Minibinder designs against a Dialister universal stress protein

The starting design was a 71-residue minibinder modelled against a universal stress protein from Dialister, possibly a single domain of it. All structures and effects described here were predicted, and none was measured.

Target: MIIMEIKTILIPVDGSEPAENAFRYGVGLAEENGATIVLLHVLDANETYYATNRVMLAGGMLDERKETAQRVMDQMKSQVPEGITCKTVIAAGVPGETACRTAKEENADLIVVGNSGKGAISSFVMGSVSRYIIHHVHCPVLVVK

Starting design: MKKRKLLLVVPLNSFFKSYKEQEKAFKKLSKNFDVQYFIDKETGSSFFAVEVEEGSEELSKFLKEVYKERR

The predicted pose of the binder on its target:
């Protein structure tokens, strides 16, 4: 097959500067290739306040986090040029695992991630979530610094 | 000014059926790309990694070639 295979690009976002960099580059790739963007935000079930509070507060805190995440996702989606299809997904779970699962469910051909960690693979310093994705996902991963 | 560097990582165990196919693909890709081939000794997972500059056509060319070699 000689035809470019990148039709769906998954971009996990968490509001950080590295994720913003990945988003901007991923949008450029989607524009260049006519690809669909899937923006994913993971509500991390293992966040610190789970670790510091033995009793998780009921649905109110989760709903507030979802509302905040949706607001951020809507703002990022508004930055996508009108000719590009952009889907937003908010999912609860372990970040790396959820990204890999979503990538498979959405038939992603490429995942674009930011690099904010200190771990290394090859000559690049990588975070634990990006490292998890690289070891478990079915498609290429582009790491944007 | 300073151009951003990007790292593309291809998970080979999911891309190719065998080590022989990975090595064949590596030899072909190495002709035109500065690709690295490595194995994580603890997991047995293998990867291609290539560093490209932002805005270059090298990324698209590498992805096209690696998908071509998957079969």
């Amino acid at each position: 097959m000689i035809i470019m295979e990148i039709k769906t690009i998954l971009i996990p976002v968490d509001g950080s500067e590295p994720a913003e960099n990945a988003f901007r580059y991923g949008v450029g790739l989607a524009e260049e290739n006519g690809a669909t963007i899937v923006l994913l935000h993971v509500l991390d079930a293992n966040e610190t306040y789970y670790a510091t509070n033995r009793v998780m507060l009921a649905g109110g805190m989760l709903d507030e986090r979802k509302e905040t995440a949706q607001r951020v996702m809507d703002q990022m989606k508004s930055q996508v040029p009108e000719g590009i299809t952009c889907k937003t997904v908010i999912a609860a779970g372990v970040p790396g695992e959820t990204a890999c699962r979503t990538a498979k469910e959405e038939n992603a051909d490429l995942i674009v991630v930011g690099n904010s960690g200190k771990g290394a693979i090859s000559s690049f310093v990588m975070g634990s979530v990006s490292r998890y994705i690289i070891h478990h996902v079915h498609c290429p991963v582009l790491v944007v610094k | 000014m300073k151009k951003r560097k990007l790292l593309l990582v291809v998970p080979l165990n999911s891309f190719f059926k065998s080590y022989k196919e990975q090595e064949k693909a590596f030899k072909k890709l190495s002709k035109n790309f500065d690709v690295q081939y490595f194995i994580d000794k603890e997991t047995g997972s293998s990867f291609f990694a290539v560093e490209v500059e932002e805005g270059s056509e090298e990324l698209s060319k590498f992805l096209k070639e690696v998908y071509k070699e998957r079969r």

The binder's first strand lay along the target's C-terminal strand, with backbone hydrogen bonds from binder L7 and V9 to target V143 and V141. The rest of the binder's sheet faced target I121, F124 and R131 to H135, while its second helix covered target I6, L29, P140 and L142. All mutations were in the binder, and each step was compared with the reference, the best design so far, initially the starting design.

Step 1. With K5M + L59R, predicted affinity was lowered. Binder L59 had packed against target L29 and L142, but arginine kept only L29, and binder Y67 lost its hold on target D109 and P140. Position 5 barely engaged the target either way, so a charge on the hydrophobic patch was the likelier cause.

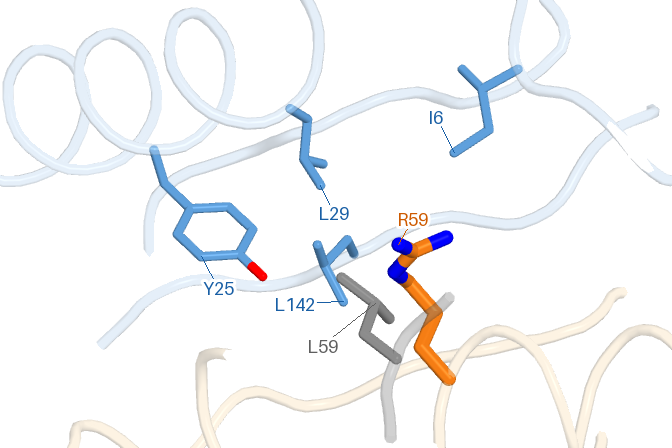
L59R beside target Y25, L29 and L142, with the old side chain gray, the new one orange and target residues blue. Here and below, any dashes link polar atoms that lie close in one sampled model; the description keeps to bonds found in a majority of the models.

Step 2. L8N + D40L severely compromised predicted affinity, and no reliable pose emerged. Binder L8 had rested on target L142, while binder D40 had formed a salt bridge with target R131 and a hydrogen bond with H135. Either reversal of polarity could have been responsible.

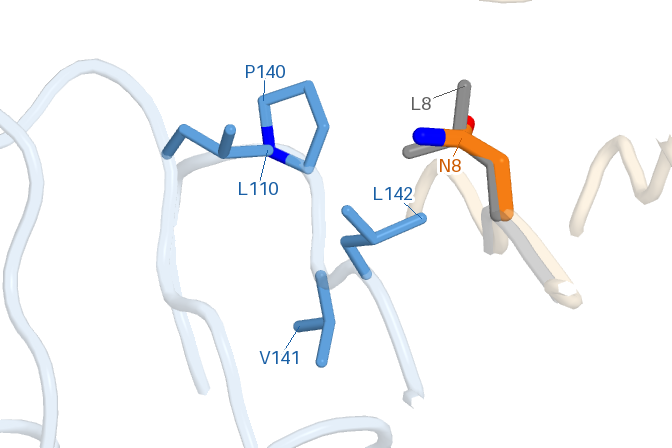
L8N near target P140, V141 and L142.

Step 3. The computed call for R4Y + P11F was a loss. On the target, the tyrosine traded K145 for N21, Y25 and V144, and the phenylalanine traded C139 for I134, V137 and V141. Binder L6 and L7 lost target L142 and F124 respectively, suggesting that the rings disturbed the strand between them.

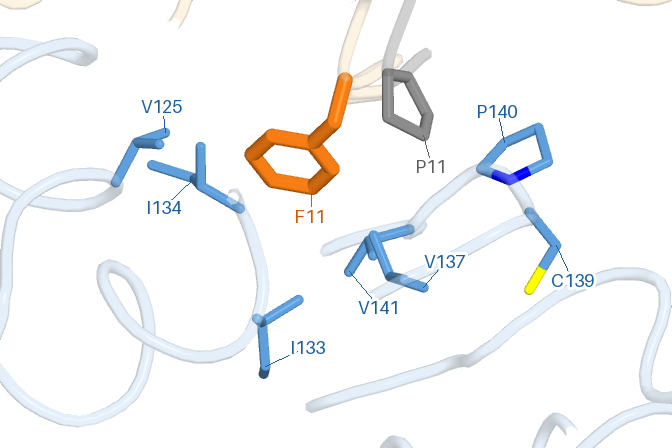
P11F near target I134, V137, C139 and V141.

Step 4. L7F + V9P + F38W + E54L lowered predicted affinity sharply and left the pose uncertain. Proline lacks an amide hydrogen, so it plausibly broke the pairing of binder position 9 with target V141. The larger rings near target I121 and the change beside target Y25 may also have contributed.

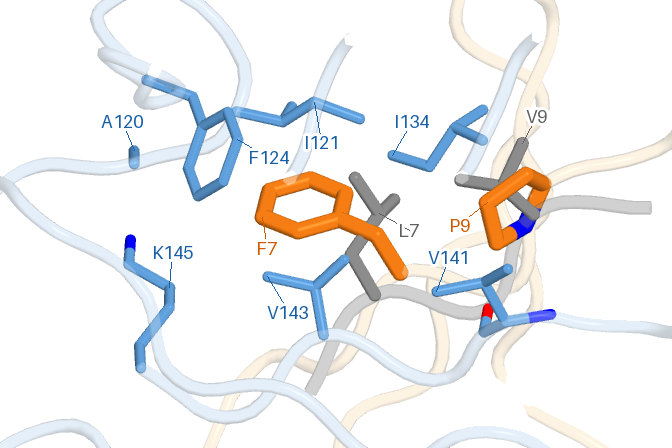
L7F + V9P near target F124, I134, V141 and V143.

Step 5. Introduced together, L8G + E51D gave a weaker modelled affinity. Glycine only grazed target L142, and the shorter acid no longer reached target F124. The pose shifted, with the binder's helix picking up target M1 and I3 while binder L6, V10 and L59 lost hydrophobic contacts. Leucine 8 may have helped seat the binder.

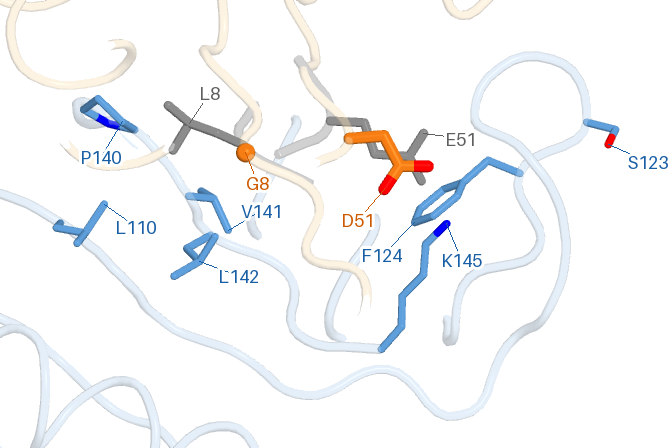
L8G + E51D near target F124, V141 and L142.

Step 6. For L8N + A49K + E51G + K68L, the prediction was a large loss, with no dependable pose. Binder A49 and K68 had made no steady target contact, whereas L8 and E51 had packed on target L142 and F124. L8N was shared with step 2, making it a suspect without isolating it.

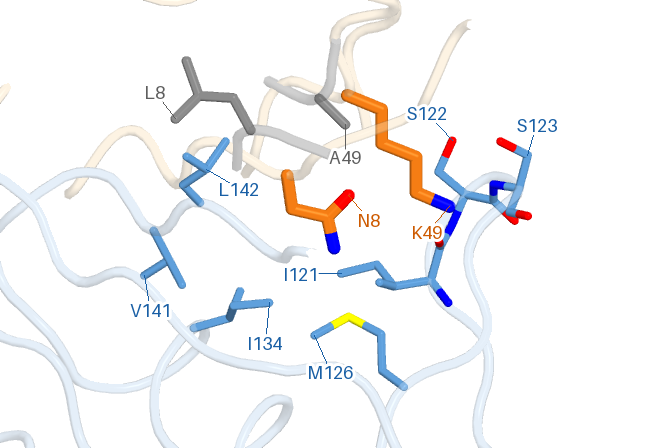
L8N + A49K, laid onto the earlier design's pose, near target I121, I134 and L142.

Step 7. Under R4K + L6Y + L8K + E51F, expected affinity fell far below the reference. The complex could not be modelled with confidence. A charge facing target L142 and a bulky ring in the site bounded by target Y25 and V144 were both plausible causes.

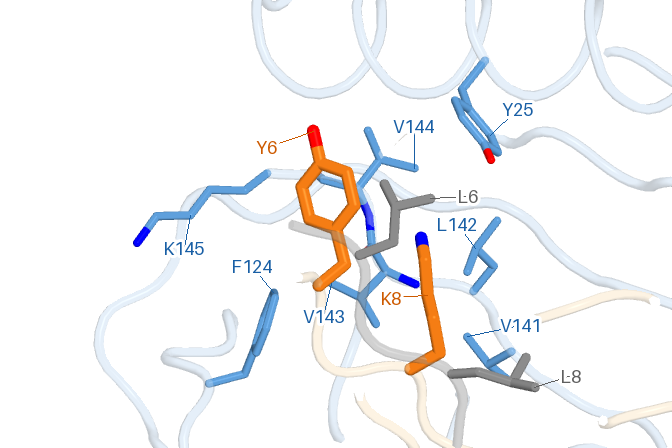
L8K + L6Y, laid onto the earlier design's pose, near target Y25, L142 and V144.

Step 8. L6S + F15D + L63F + Y67H compromised predicted affinity. Serine kept target L142 but lost Y25 and V144, aspartate left target P140, and histidine gave up the tyrosine's packing and its hydrogen bond to target D109. Only binder F63 retained its partners, target I6 and P140. The pose also shifted, so the cost could not be assigned.

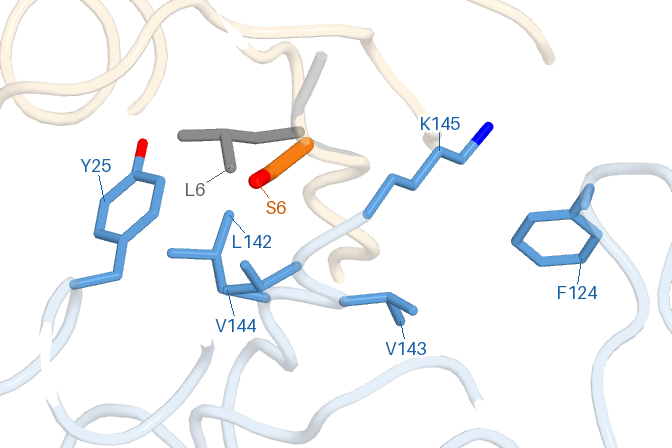
L6S near target Y25, L142 and V144.

Step 9. The modelled result for K5V + L6V was a loss. Binder V6 still packed on target Y25, L142 and V144, and position 5 remained marginal. The contacts did not explain the decline.

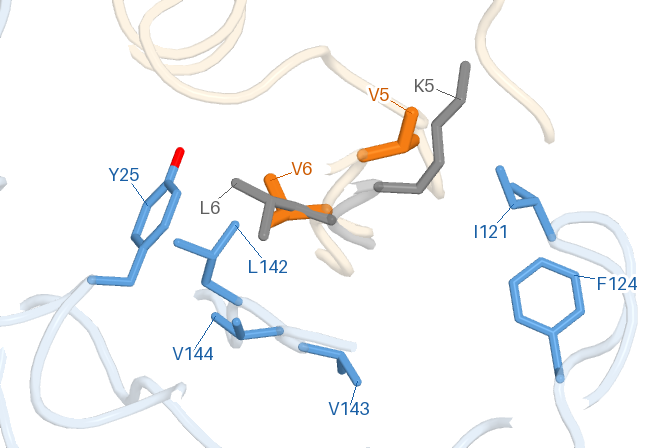
L6V + K5V near target Y25, F124, L142 and V144.

Step 10. With P11D + Q36M + F47A + E51D, predicted affinity dropped steeply and no credible pose remained. The mutations put a charge where proline had met target C139, removed a hydrogen bond donor from beside target S122, and shortened the side chains that had touched target I134, H135 and F124. Their effects could not be separated.

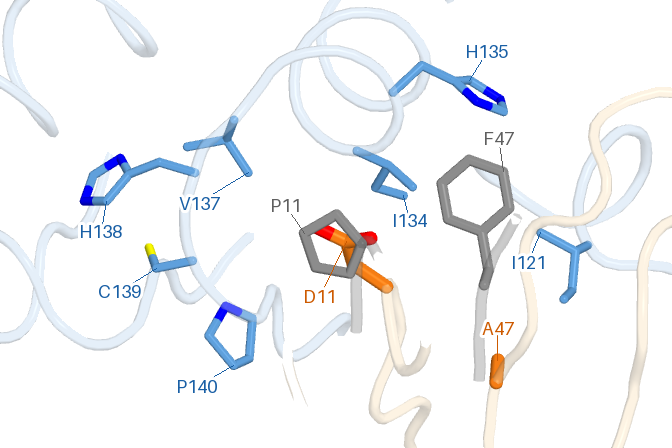
P11D + F47A near target I134, H135 and C139.

Step 11. F38E + S60L improved predicted affinity and became the reference. Binder position 38 moved its contact from target I121 to F124. At position 60, a serine that had brushed target E32 gave way to a leucine packed on target I3. Added hydrophobic cover of the target's N-terminus was a reasonable explanation, though neither mutation was tested alone.

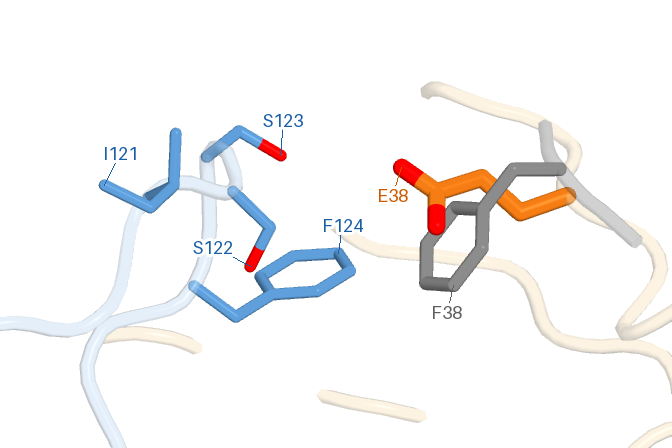
F38E near target I121 and F124.

Step 12. The computed call for Q36E + F47V was a loss. Binder Q36 had no steady contact in the new reference, and glutamate added a hydrogen bond to the backbone of target S122. Valine kept target H135 but lost I134, while binder S14 left target H138 and binder D40 lost its hydrogen bond to H135. These losses may have outweighed the gains.

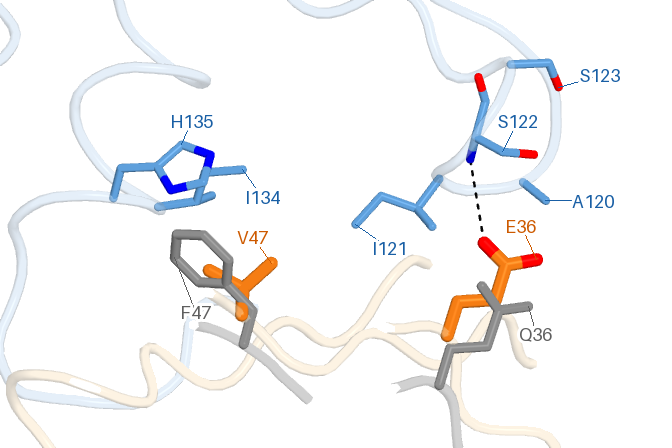
F47V + Q36E near target S122, I134 and H135.

Step 13. L7I + P11Y + F15Y + E51R lowered modelled affinity greatly. Isoleucine preserved the pairing with target V143, but binder Y11 left target V137 and C139 for H135. Binder Y15 only skimmed target P140, R51 found no steady partner, and S14 lost target H138. As in step 3, a ring seemed a poor substitute for proline 11.

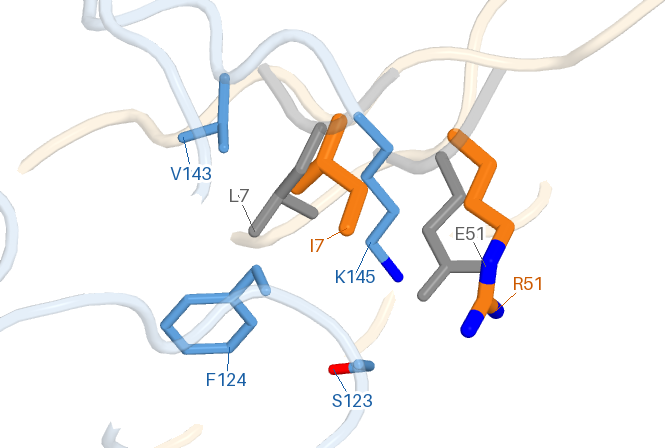
L7I + E51R near target F124, V143 and K145.

Step 14. Introduced together, R4W + E38Y + D40R + L60R weakened predicted affinity. Tryptophan spread over target N21, R24, Y25 and V144, and tyrosine reached target I121 and S122. Binder R60 exchanged target I3 for M1 and a salt bridge with E32, while R40 lacked the aspartate's hydrogen bond to target H135. Placing a positive charge near target R131 may have offset the new contacts.

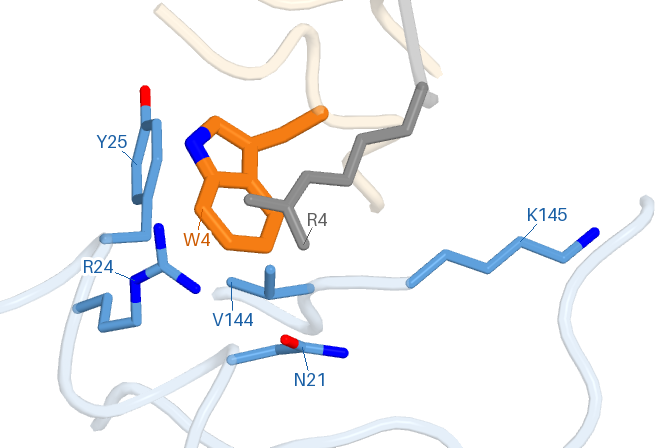
R4W near target N21, R24, Y25 and V144.

Step 15. For F15L + Q36E, the prediction was essentially no change, and the reference stood. Leucine lost the phenylalanine's contact with target P140, while glutamate packed on target I121 and hydrogen-bonded to the S122 backbone. Either the effects cancelled or both were small.

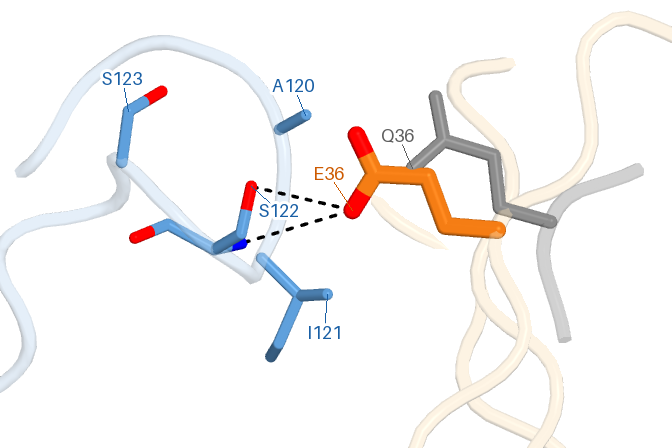
Q36E near target I121 and S122.

Step 16. With E54K + L59Q, expected affinity was reduced. Binder position 54 stayed on target Y25. Glutamine hydrogen-bonded to that tyrosine but gave up the leucine's packing on target L29 and L142. Together with step 1, this suggested a preference for a nonpolar residue at 59.

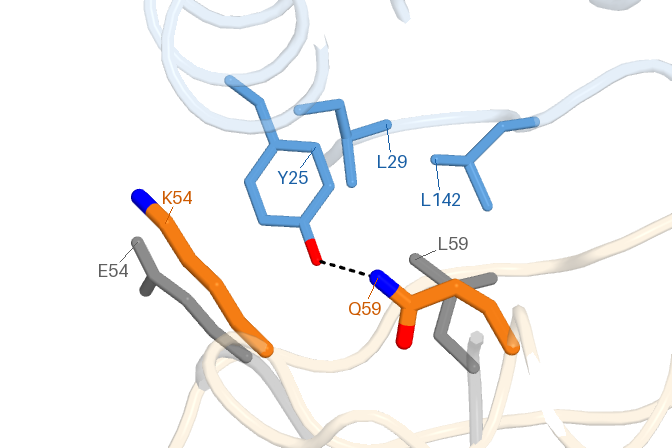
L59Q + E54K near target Y25, L29 and L142.

Step 17. L7F + Y67L badly compromised predicted affinity. Phenylalanine kept target F124 and the V143 pairing, and added K145. Leucine moved to target I3 and M4, giving up the tyrosine's packing on target E5 and P140 and its hydrogen bond to D109. Losing that anchor may have mattered, although a poor fit of the new ring was also possible.

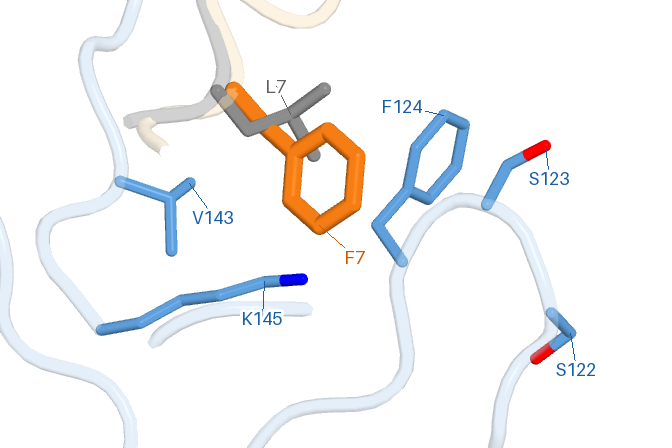
L7F near target F124, V143 and K145.

Step 18. The computed call for L6G + Q36E was a gain, and this became the reference. Glycine only brushed target Y25, L142 and V144, and binder E36 made no steady contact. However, binder K5 gained a backbone hydrogen bond to target K145, and binder R4 settled on target R24 and Y25. Removing the side chain may have let the strand end lie closer, which serine and valine had apparently not achieved. Q36E had brought no gain in earlier combinations, pointing tentatively to the glycine.

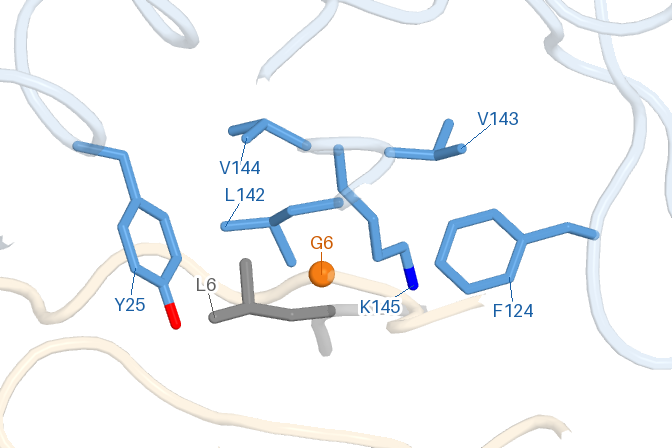
L6G near target Y25, L142, V144 and K145.

Step 19. K2P + S14H + F15L + F47V raised predicted affinity and was carried forward. Binder H14 kept the serine's packing and backbone hydrogen bond at target H138, and P2 made no steady contact. Binder L15 and V47 gave up target P140 and I134 respectively. Elsewhere, binder R4 gained target V144 and a hydrogen bond to the K145 backbone, and binder E38 formed a salt bridge with target R131. These indirect gains may explain the result, which could not be credited to one mutation.

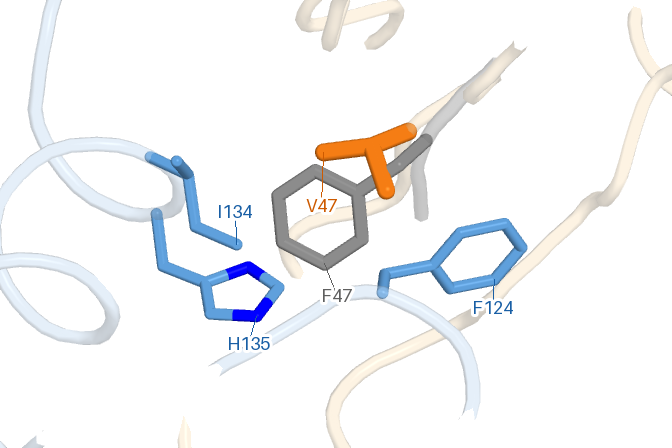
F47V near target F124, I134 and H135.

The design from step 19 was the best overall, with a confidently modelled interface and a predicted affinity far above that of the start. It carried K2P + L6G + S14H + F15L + Q36E + F38E + F47V + S60L.

Final design: MPKRKGLLVVPLNHLFKSYKEQEKAFKKLSKNFDVEYEIDKETGSSVFAVEVEEGSEELLKFLKEVYKERR

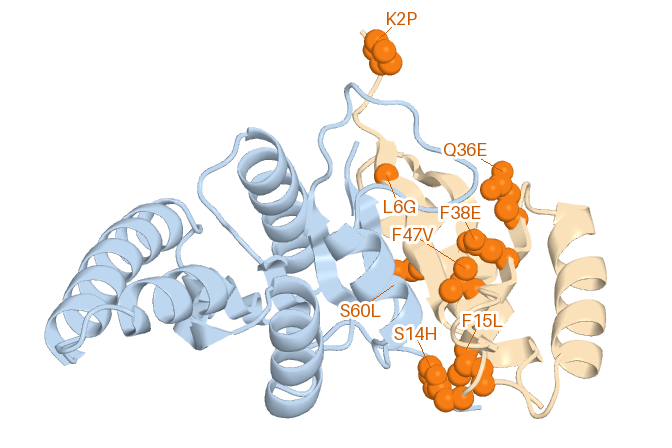
The final complex, with the target pale blue, the binder pale orange and side chains that differ from the start as orange spheres.

The predictions favored a binder that paired along the target's last strand, using the backbone of binder positions 5, 7 and 9 against target K145, V143 and V141. The preferred strand had arginine at 4, glycine at 6, leucines at 7 and 8, valine at 9 and proline at 11. Around it, they favored histidine at binder 14 against target H138, acids at binder 38 and 40 near target R131 and H135, and binder S56 hydrogen-bonded to target E32 and N33. On the helix, they favored leucines at 59, 60 and 63 and tyrosine at 67, facing the largely hydrophobic surface around target M4, I6, L29 and P140.

Most of these preferences were inferred from combined mutations, and binder L8 and L59 were not among the final model's main contacts. With that caution, the predictions argued against polar residues at binder 8 or 59, proline at 9, aromatic rings at 7 or 11, and replacing Y67.